The target is the electron transfer flavoprotein subunit beta, possibly only one domain of it, and the binder is a minibinder of 87 residues. Every structure and every verdict on binding here is a computer prediction; no assay stands behind any of them.

Target sequence: MTLTEIRNVVIRRMTTQTAIAQDAVDYPNGPVFDPSGRKIWARLTDIPGQAGANEIGAGPTVHRTGVLIIQLFVPVGSGTLQLTQAADKLTQLFEFQDDGALSYFAVSAIPAGETDGWSQLNLQIPYRAL

Starting design: SSFLVDNARAILEYLKAAKKPATIRRGAKLVLREVRNFPVSEEDKREMKRLLSLALKQAIKRAKEFPGNEDFRQSVGIVKEILKALN

Computed backbone of the complex, before any changes:
């Protein structure tokens, strides 16, 4: 899969999420996003890894790895329930799923502390695109 | 932990909870594909063997508790194949 194909399938899958409001997701290089006043919002980031050749088969096959990051934010002092409920739904959307030749692996949830009045939880979603 | 070790741990936790048998089957197939097609470090092999040996016991238990569930039954066979491929 190409970088463009990976981007397209990842974004398409994220647009089907039901964890938070559709307009509460800050997509990569999308419209200006203002989180002010929201009870929960998210930012999607793709971190492409190294491209590699498949060692098995009738010829070299390029595969790409990477990590999809979903940052989840709630106001400081609003507790953890909204974060974990959203994380559970997003984990269900991605963990062990396929989008054609793109496979998503086990999701890790990593607390990321507090910044500018937001409490943050990061979902890390490793993937391989064949 | 590598992502393969994290996958093995996630499979075990789903089996312990008796949740999402289709997800378990898909996750097990994915790990099998990875182990067959890509190198796995000796450290990761050791930890994966430990986690997946526990997962096999849980998968056998769930297949007996839910004998009509194809995904639990298939997960037993796939986990056995992963353990074989790690040797």
């Amino acid at each position: 899969m190409t970088l463009t194909e990976i981007r397209n399938v990842v974004i398409r899958r994220m647009t089907t999420q039901t964890a938070i409001a559709q307009d509460a997701v800050d997509y990569p290089n999308g419209p200006v996003f203002d989180p002010s006043g929201r009870k929960i919002w998210a930012r999607l980031t793709d971190i492409p890894g190294q491209a590699g050749a498949n060692e098995i088969g009738a010829g070299p096959t390029v595969h790409r790895t990477g990590v999809l990051i979903i940052q989840l934010f709630v106001p400081v002092g609003s507790g953890t329930l909204q974060l974990t409920q959203a994380a559970d739904k997003l984990t269900q959307l991605f963990e062990f799923q396929d989008d054609g030749a793109l496979s998503y692996f086990a999701v890790s949830a990593i607390p990321a502390g507090e910044t500018d009045g937001w409490s943050q939880l990061n979902l890390q979603i490793p993937y391989r695109a064949l | 932990s590598s992502f393969l070790v994290d996958n093995a741990r996630a499979i075990l936790e789903y089996l312990k909870a008796a949740k999402k048998p289709a997800t378990i089957r898909r996750g097990a197939k994915l790990v099998l594909r990875e182990v067959r097609n890509f190198p796995v470090s000796e450290e990761d092999k050791r930890e994966m063997k430990r986690l997946l040996s526990l997962a096999l016991k849980q998968a056998i238990k769930r297949a007996k508790e839910f004998p009509g569930n194809e995904d639990f039954r298939q997960s037993v066979g796939i986990v056995k194949e992963i353990l074989k491929a790690l040797n």

In its modelled pose, the starting design lays helix 1, helix 2 and the loop after helix 2 against the target. The centre is greasy: the binder's Asn7, Ala10, Ile11, Tyr14 and Thr23 pack against the target's Phe96, while Phe3, Asn7, Leu30 and Glu34 reach its Phe105. Polar contacts surround this core. Asn7 hydrogen-bonds to the backbone of the target's Ala106, Tyr14 to Glu95, Lys20 to Gln92 and Arg33 to Ser103, and Glu34 forms a salt bridge with Arg128. Phe38, in the loop, packs on the target's His63 and Arg128. This design is the first parent sequence, and each mutant is compared with the parent sequence of its moment.

## Asn7Ile + Gly27Trp

Problem: Does the Asn7Ile + Gly27Trp mutant represent an improvement in binding to the target?

Solution: No, a large regression is predicted, and the parent sequence stays. Asn7, on helix 1, packs on the target's Phe96 and Phe105 and hydrogen-bonds to the backbone of Ala106. Gly27, on helix 2, only brushes Phe96. The model cannot place the mutant reliably, so its new contacts are unknown. A likely reason is that isoleucine's side chain cannot hydrogen-bond, though the bulky tryptophan may share the blame.

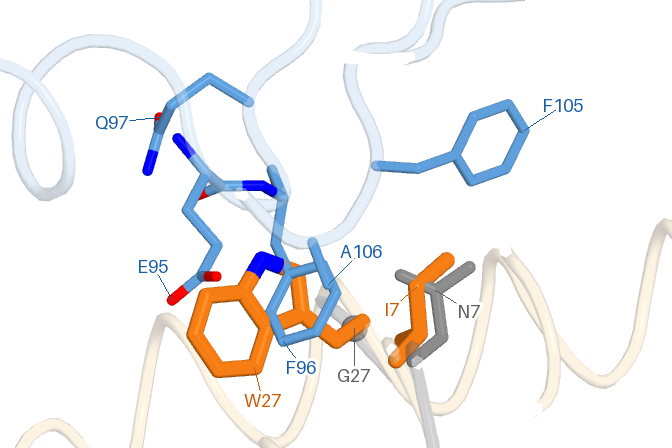
Asn7Ile and Gly27Trp laid onto the earlier design's pose, near the target's Glu95, Phe96, Gln97, Phe105 and Ala106, with the old side chains gray, the new ones orange and the target's residues blue. Each close-up shows one of several predicted models, with close polar atoms joined by dashes; the text goes by what most predictions agree on, which may be fewer bonds.

## Asp6Thr + Asn7Met

Problem: Is the Asp6Thr + Asn7Met mutant likely to gain or lose affinity for the target?

Solution: It is predicted to lose affinity, and by a wide margin; the parent sequence stays. Asp6, on helix 1, lies at the edge of the interface, just touching the target's Ala106 and Ser108. Its neighbour Asn7 holds the backbone of Ala106 and packs on Phe96 and Phe105. No dependable placement comes out for the mutant. Methionine keeps some bulk but not asparagine's polar group, which probably matters here; the part played by Asp6Thr cannot be separated.

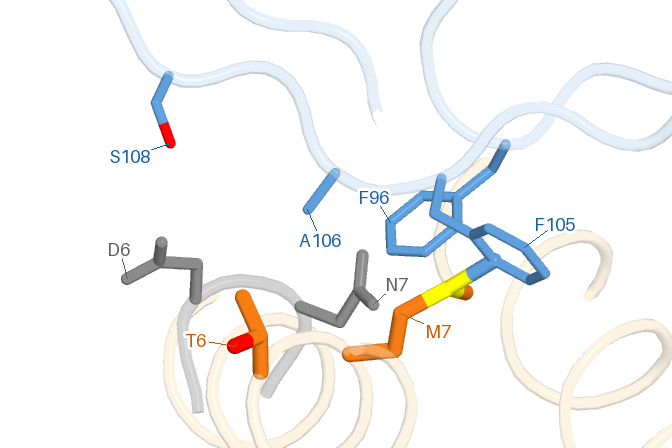
Asn7Met and Asp6Thr near the target's Phe96, Phe105, Ala106 and Ser108.

## Pro39Glu + Phe72Tyr

Problem: Can you tell me whether Pro39Glu + Phe72Tyr improves or worsens binding to the target?

Solution: It improves it, by prediction, and both changes carry forward into a new parent sequence. Pro39, in the loop after helix 2, has no steady contact with the target, and the new Glu39 only grazes the target's Asn54. Phe72, on helix 4, is away from the interface, and so is Tyr72. These contacts do not explain the gain, and nothing here shows which change brings it.

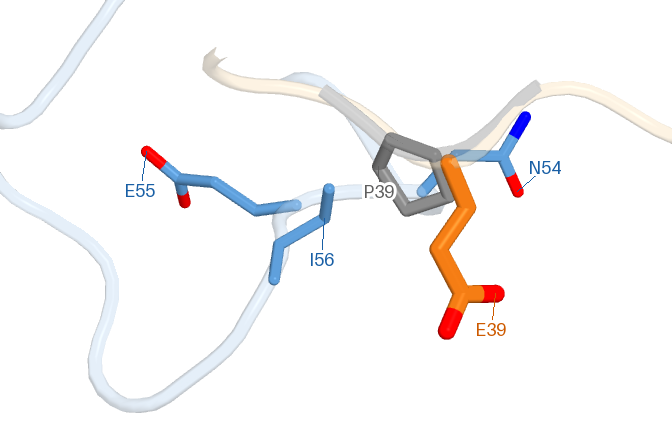
Pro39Glu near the target's Asn54, Glu55 and Ile56.

## Glu34Leu + Arg36Ile

Problem: Were the binder to carry Glu34Leu + Arg36Ile, how would it fare against the target relative to the parent sequence?

Solution: Likely far worse, so the parent sequence is kept. Glu34, on helix 2, packs on the target's Phe105 and Arg128 and makes a salt bridge with Arg128. Arg36, on the same helix, barely reaches Ile56. The mutant's pose is too uncertain to read. Leucine has no charge to offer Arg128, which is a plausible cause, but Arg36Ile changes at the same time.

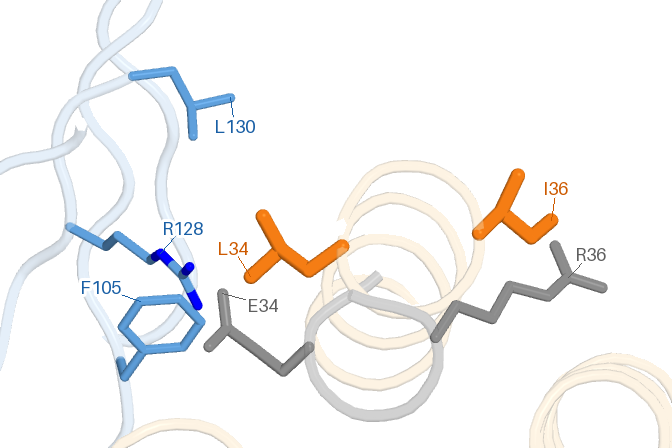
Glu34Leu and Arg36Ile near the target's Phe105, Arg128 and Leu130.

## Gly27Val + Arg36Tyr

Problem: Does the Gly27Val + Arg36Tyr mutant represent an improvement in binding to the target?

Solution: No, it is predicted to be a marked step back, and the parent sequence stays. Both positions are on helix 2 and both touch the target lightly: Gly27 at Phe96, Arg36 at Ile56. The model settles on no trustworthy pose for the mutant. Glycine is the smallest residue, so any side chain at position 27 may crowd the helix against Phe96, but the pair leaves the cause open.

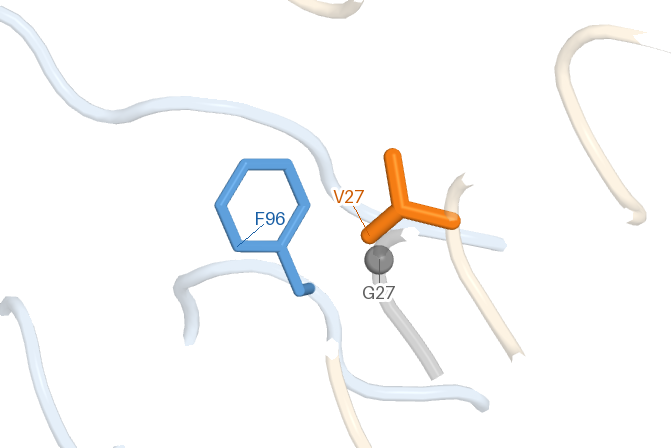
Gly27Val near the target's Phe96.

## Arg26His + Gly27Trp

Problem: Is the Arg26His + Gly27Trp mutant likely to gain or lose affinity for the target?

Solution: It is expected to lose a great deal, and the parent sequence is unchanged. Arg26 and Gly27 sit side by side on helix 2. In the parent sequence, Arg26 skims the target's Phe96 and Gln97, and Gly27 skims Phe96. Where the new side chains go cannot be said with confidence. Tryptophan is far larger than glycine, so crowding is again a reasonable guess, with Arg26His as a second possible cause.

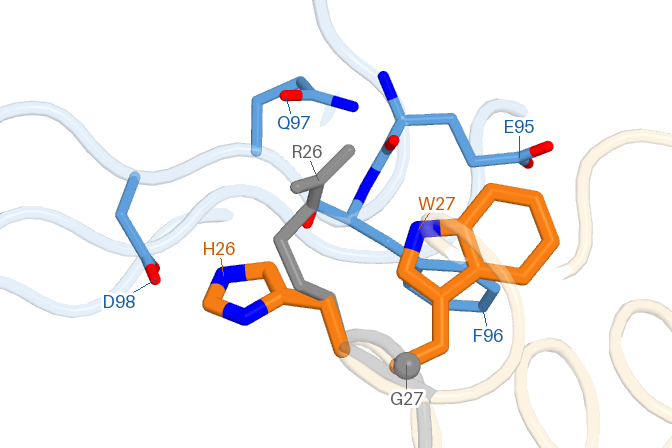
Arg26His and Gly27Trp laid onto the earlier design's pose, near the target's Glu95, Phe96, Gln97 and Asp98.

## Asn7Phe + Tyr14Asp

Problem: Can you tell me whether Asn7Phe + Tyr14Asp improves or worsens binding to the target?

Solution: It worsens it severely, according to the model, and the parent sequence stands. Both residues are on helix 1. Asn7 joins packing on Phe96 and Phe105 to a hydrogen bond with the backbone of Ala106; Tyr14 packs on the target's Glu95 and Phe96 and hydrogen-bonds to Glu95. The mutant has no reliable pose. Aspartate loses the aromatic ring and puts a negative charge near the negative Glu95, a probable handicap, while phenylalanine gives up asparagine's polar group.

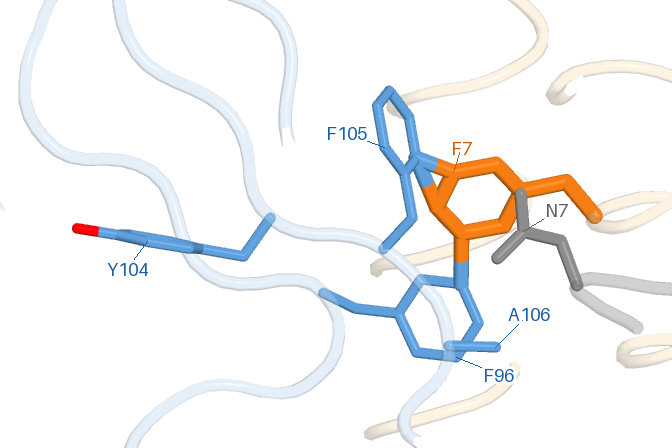
Asn7Phe near the target's Phe96, Tyr104, Phe105 and Ala106.

## Tyr14Glu + Arg26Leu

Problem: Were the binder to carry Tyr14Glu + Arg26Leu, how would it fare against the target relative to the parent sequence?

Solution: Likely far worse, and neither change is kept. Tyr14, on helix 1, contacts the target's Glu95 and Phe96, with a hydrogen bond to Glu95. Arg26, on helix 2, lightly touches Phe96 and Gln97. The prediction gives no pose firm enough to interpret. A glutamate facing the target's Glu95 sets two negative charges near each other, which may well repel; the effect of Arg26Leu remains hidden.

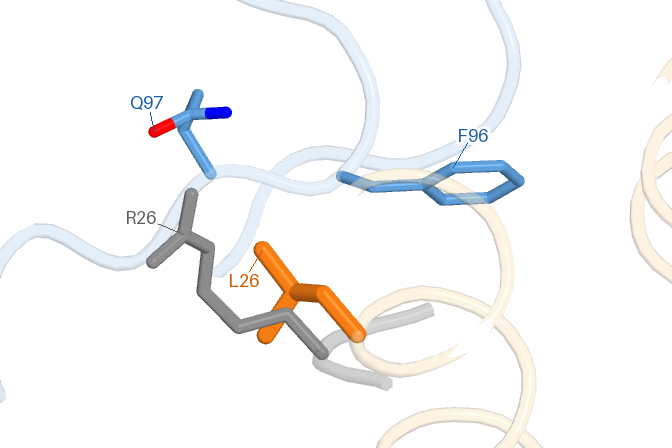
Arg26Leu near the target's Phe96 and Gln97.

## Glu34Gln + Asn37Arg

Problem: Does the Glu34Gln + Asn37Arg mutant represent an improvement in binding to the target?

Solution: No, the prediction is a large regression, and the parent sequence stays. This time the pose can be read. On helix 2, Gln34 still packs on the target's Phe105, but a hydrogen bond to Arg128 replaces the salt bridge. Asn37, which merely brushes Glu55 and Ile56, becomes an arginine that packs on Glu55 and Leu130, forms a salt bridge with Glu55 and pairs backbone to backbone with Ile56. Elsewhere, Arg26 and Leu30 gain packing on Phe96 and Arg33 gains a salt bridge with Asp98, while Ala10 and Tyr14 lose their packing on Phe96 and Leu30 loses Ser103. Losing the charged pair at Arg128 may outweigh the new contacts, but the two changes are not tested apart.

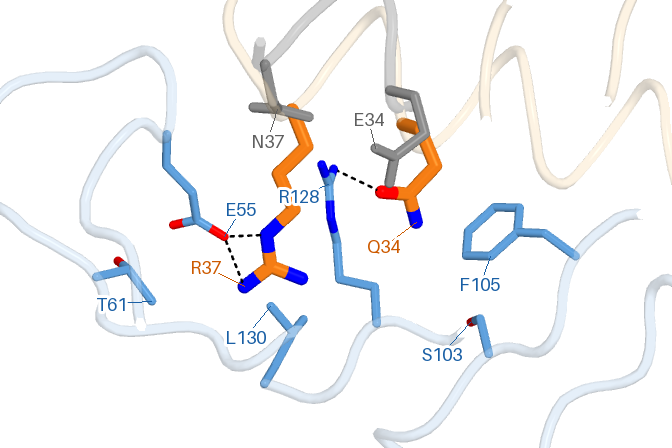
Glu34Gln and Asn37Arg near the target's Glu55, Thr61, Ser103, Phe105, Arg128 and Leu130.

## Asp6Trp + Arg33Met

Problem: Is the Asp6Trp + Arg33Met mutant likely to gain or lose affinity for the target?

Solution: It is predicted to lose affinity heavily, so the parent sequence holds its place. Asp6, at the rim of helix 1, has slight contact with the target's Ala106 and Ser108. Arg33, on helix 2, hydrogen-bonds to Ser103, although it also sits close to the like-charged Arg128. No clear pose emerges for the mutant. Methionine is a poor substitute for arginine's hydrogen bond, a likely cost, and the large tryptophan may add its own.

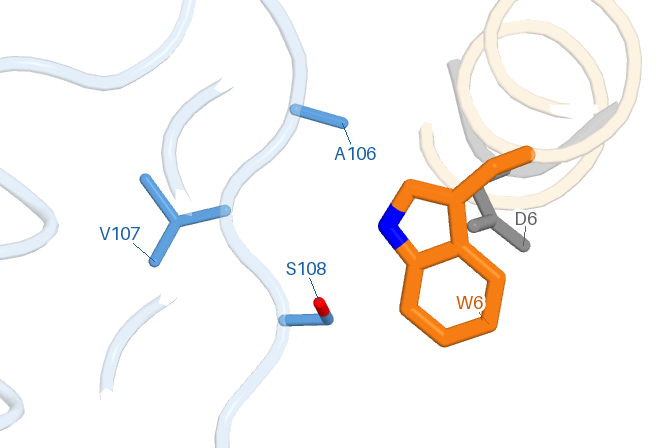
Asp6Trp near the target's Ala106, Val107 and Ser108.

## Ala10Gly + Lys20Leu

Problem: Can you tell me whether Ala10Gly + Lys20Leu improves or worsens binding to the target?

Solution: It worsens it, with a large predicted drop, and the parent sequence remains. Ala10, in the middle of helix 1, packs on the target's Phe96; Gly10 has no steady contact there. Lys20, in the loop between helices 1 and 2, packs on Gln92, and Leu20 hardly meets it. Both changes therefore weaken contact. Glycine lacks the small methyl group that alanine offers Phe96, and it also tends to loosen helices, so it may contribute to the loss.

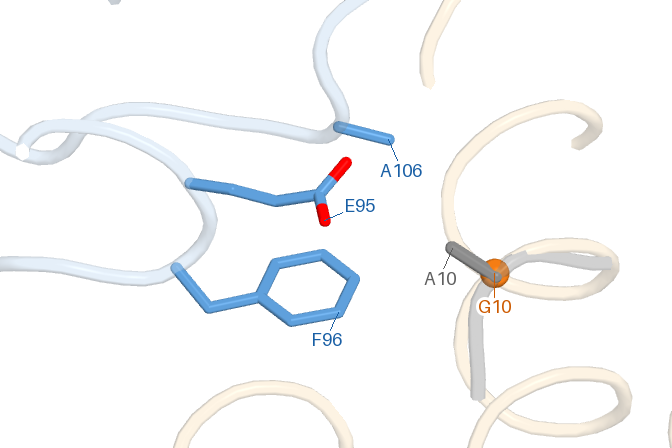
Ala10Gly near the target's Glu95, Phe96 and Ala106.

## Asn7Phe + Arg33His

Problem: Were the binder to carry Asn7Phe + Arg33His, how would it fare against the target relative to the parent sequence?

Solution: Likely far worse, and the parent sequence is retained. Asn7, on helix 1, bonds to the backbone of the target's Ala106 and packs on Phe96 and Phe105. Arg33, on helix 2, hydrogen-bonds to Ser103. The mutant's placement is unreliable. Phenylalanine is large and cannot replace asparagine's hydrogen bond, which probably hurts; histidine is shorter than arginine and may not serve Ser103 as well.

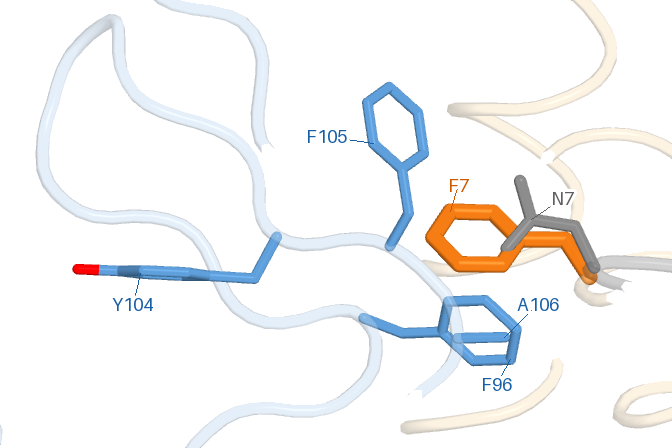
Asn7Phe laid onto the earlier design's pose, near the target's Phe96, Tyr104, Phe105 and Ala106.

## Ile11Phe + Glu39Asp

Problem: Does the Ile11Phe + Glu39Asp mutant represent an improvement in binding to the target?

Solution: No, a steep regression is predicted, and the parent sequence keeps Ile11 and Glu39. Ile11, on helix 1, packs on the target's Phe96. Glu39, in the loop after helix 2, just grazes Asn54. The mutant's own contacts cannot be trusted. Phenylalanine is bigger than isoleucine and may not fit the space beside Phe96, whereas Glu39Asp keeps the charge and seems the milder change, though its share is untested.

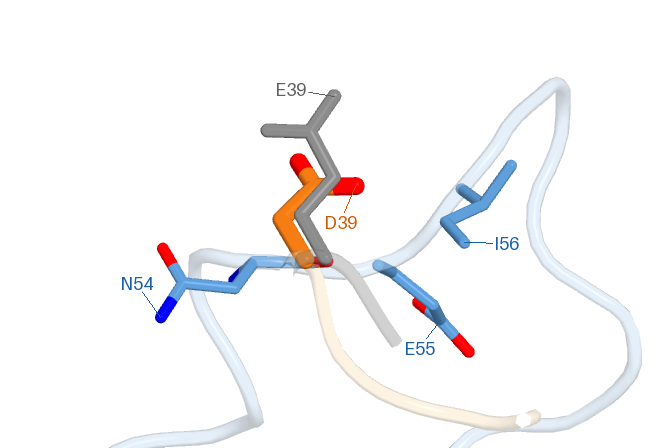
Glu39Asp laid onto the earlier design's pose, near the target's Asn54, Glu55 and Ile56.

## Arg33Leu + Glu34Ile

Problem: Is the Arg33Leu + Glu34Ile mutant likely to gain or lose affinity for the target?

Solution: It is expected to lose affinity by a large margin, and the parent sequence stays. These neighbours on helix 2 both do polar work: Arg33 hydrogen-bonds to the target's Ser103, and Glu34 forms a salt bridge with Arg128 while packing on it and on Phe105. The model finds no secure pose for the mutant. Two greasy side chains can supply neither the hydrogen bond nor the charge, which plausibly explains the drop.

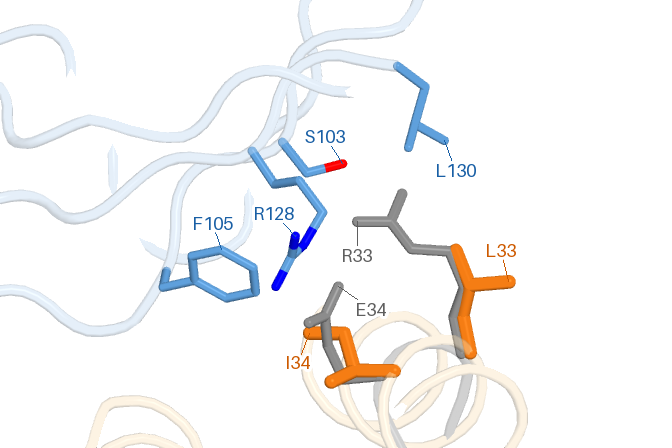
Arg33Leu and Glu34Ile laid onto the earlier design's pose, near the target's Ser103, Phe105, Arg128 and Leu130.

## Leu30Phe + Val35Ile

Problem: Can you tell me whether Leu30Phe + Val35Ile improves or worsens binding to the target?

Solution: It worsens it, plainly though not drastically, by prediction, and the parent sequence stays. On helix 2, Leu30 packs on the target's Ser103 and Phe105, and Phe30 keeps both and adds Phe96. Position 35 has no steady target contact before or after. Leu4 gains Phe105, Arg26 a hydrogen bond to the backbone of Glu95, and Arg33 a salt bridge with Asp98. Against that, Ala10, Ile11 and Tyr14 all lose their packing on Phe96. The larger ring may push helix 1 off Phe96, trading several contacts for one.

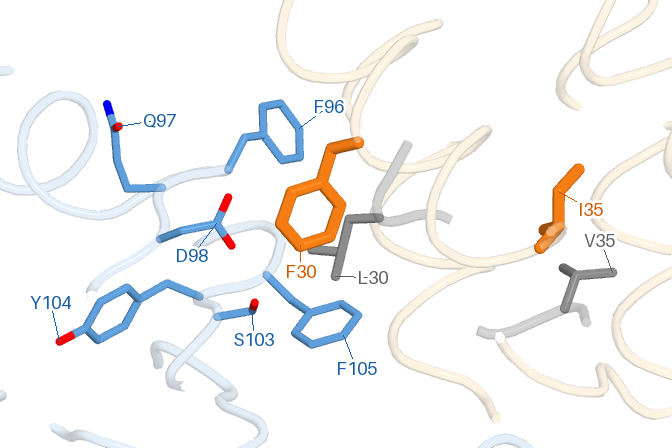
Leu30Phe and Val35Ile near the target's Phe96, Gln97, Asp98, Ser103, Tyr104 and Phe105.

## Glu34Phe + Asn37Met

Problem: Were the binder to carry Glu34Phe + Asn37Met, how would it fare against the target relative to the parent sequence?

Solution: Likely far worse, and the parent sequence is carried on unchanged. Glu34, on helix 2, packs on the target's Phe105 and Arg128 and pairs its charge with Arg128. Asn37, near the end of that helix, touches Glu55 and Ile56 only in passing. The mutant yields no pose worth reading. Phenylalanine could suit Phe105 but carries no charge for Arg128, a probable weakness; Asn37Met may also matter.

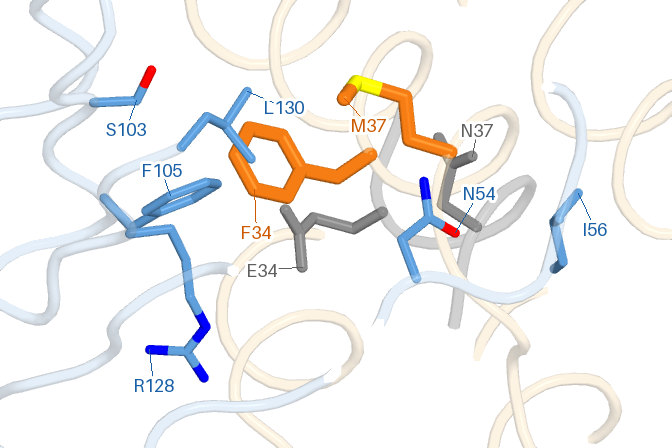
Glu34Phe and Asn37Met near the target's Asn54, Ile56, Ser103, Phe105, Arg128 and Leu130.

## Asn7Ser + Glu34Asp

Problem: Does the Asn7Ser + Glu34Asp mutant represent an improvement in binding to the target?

Solution: Yes, a large improvement is predicted, and both changes enter the new parent sequence. On helix 1, Ser7 gives up packing on the target's Phe105 but still packs on Phe96 and hydrogen-bonds to the backbone of Ala106. On helix 2, Asp34 keeps the salt bridge with Arg128 and the packing on Phe105 and Arg128. Around them, Leu4 now packs on Phe105, Leu30 adds Phe96, and Arg26 hydrogen-bonds to the backbone of Phe96; Tyr14 loses its packing on Phe96. Both new side chains are smaller yet keep the key polar contacts, which may let the helices settle closer. Which change matters more is unknown.

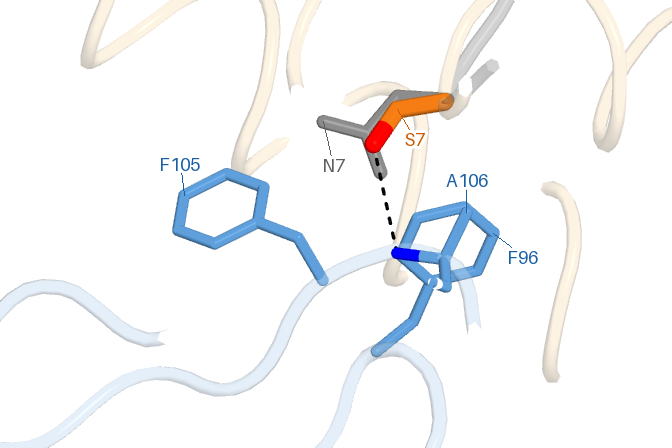
Asn7Ser near the target's Phe96, Phe105 and Ala106.

## Ser7Val + Tyr14Asn

Problem: Is the Ser7Val + Tyr14Asn mutant likely to gain or lose affinity for the target?

Solution: It is predicted to lose affinity, again by a wide margin, and the parent sequence keeps Ser7 and Tyr14. Both are on helix 1: Ser7 packs on the target's Phe96 and hydrogen-bonds to the backbone of Ala106, and Tyr14 packs on and hydrogen-bonds to Glu95. The model offers no firm pose for the mutant. Valine is close to serine in size but cannot hydrogen-bond, which points to polarity as the likely issue; asparagine also removes tyrosine's ring.

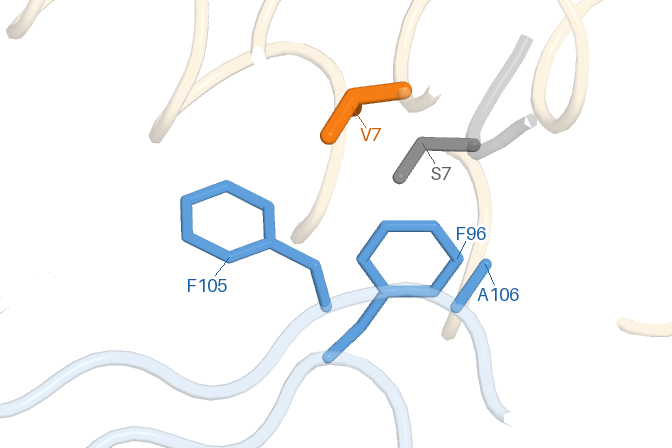
Ser7Val near the target's Phe96, Phe105 and Ala106.

## What this target wants from a binder

The best design overall is the parent sequence that carries Asn7Ser, Glu34Asp, Pro39Glu and Phe72Tyr, and it is predicted to bind far better than the starting design.

Final design: SSFLVDSARAILEYLKAAKKPATIRRGAKLVLRDVRNFEVSEEDKREMKRLLSLALKQAIKRAKEFPGNEDYRQSVGIVKEILKALN

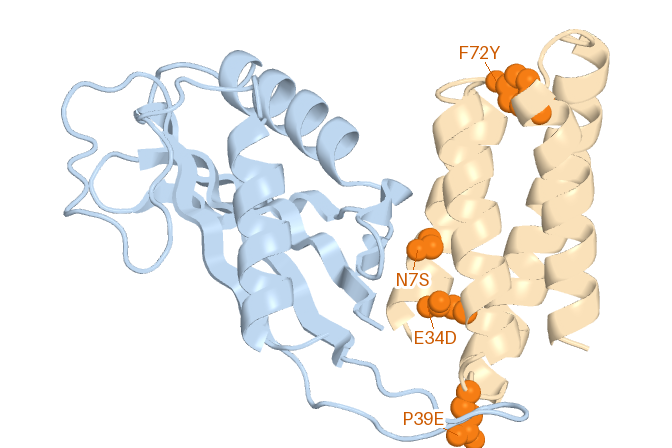
The whole final complex, with the target pale blue, the binder pale orange and the side chains that differ from the start shown as orange spheres.

The predictions favor a greasy centre with exact polar contacts around it. Phe3, Leu4, Ala10, Ile11 and Leu30 cover the target's Phe96 and Phe105, and side chains of modest size seem to suit positions 10, 11 and 30: glycine at 10 and phenylalanine at 11 or 30 all come in mutants that fare worse.

Position 7 calls for a small polar side chain that can reach the backbone of Ala106. Every greasy replacement tried there belongs to a losing mutant. Position 34 calls for a negative charge to meet Arg128; aspartate keeps it, and each mutant with an uncharged residue there does badly. At position 14 the predictions favor tyrosine, near Glu95, over acidic residues or asparagine. Arg33, bonded to Ser103, and Gly27, close to Phe96, are also best left alone.

These lessons keep some doubt, because every mutant joins two changes and many have no readable pose. The gain that comes with Glu39 and Tyr72 is unexplained by contacts. What to avoid, on these predictions, is trading a polar anchor for grease, adding bulk beside Phe96, or judging a change by new contacts alone: Asn37Arg brings several, yet its mutant is still predicted to be far worse.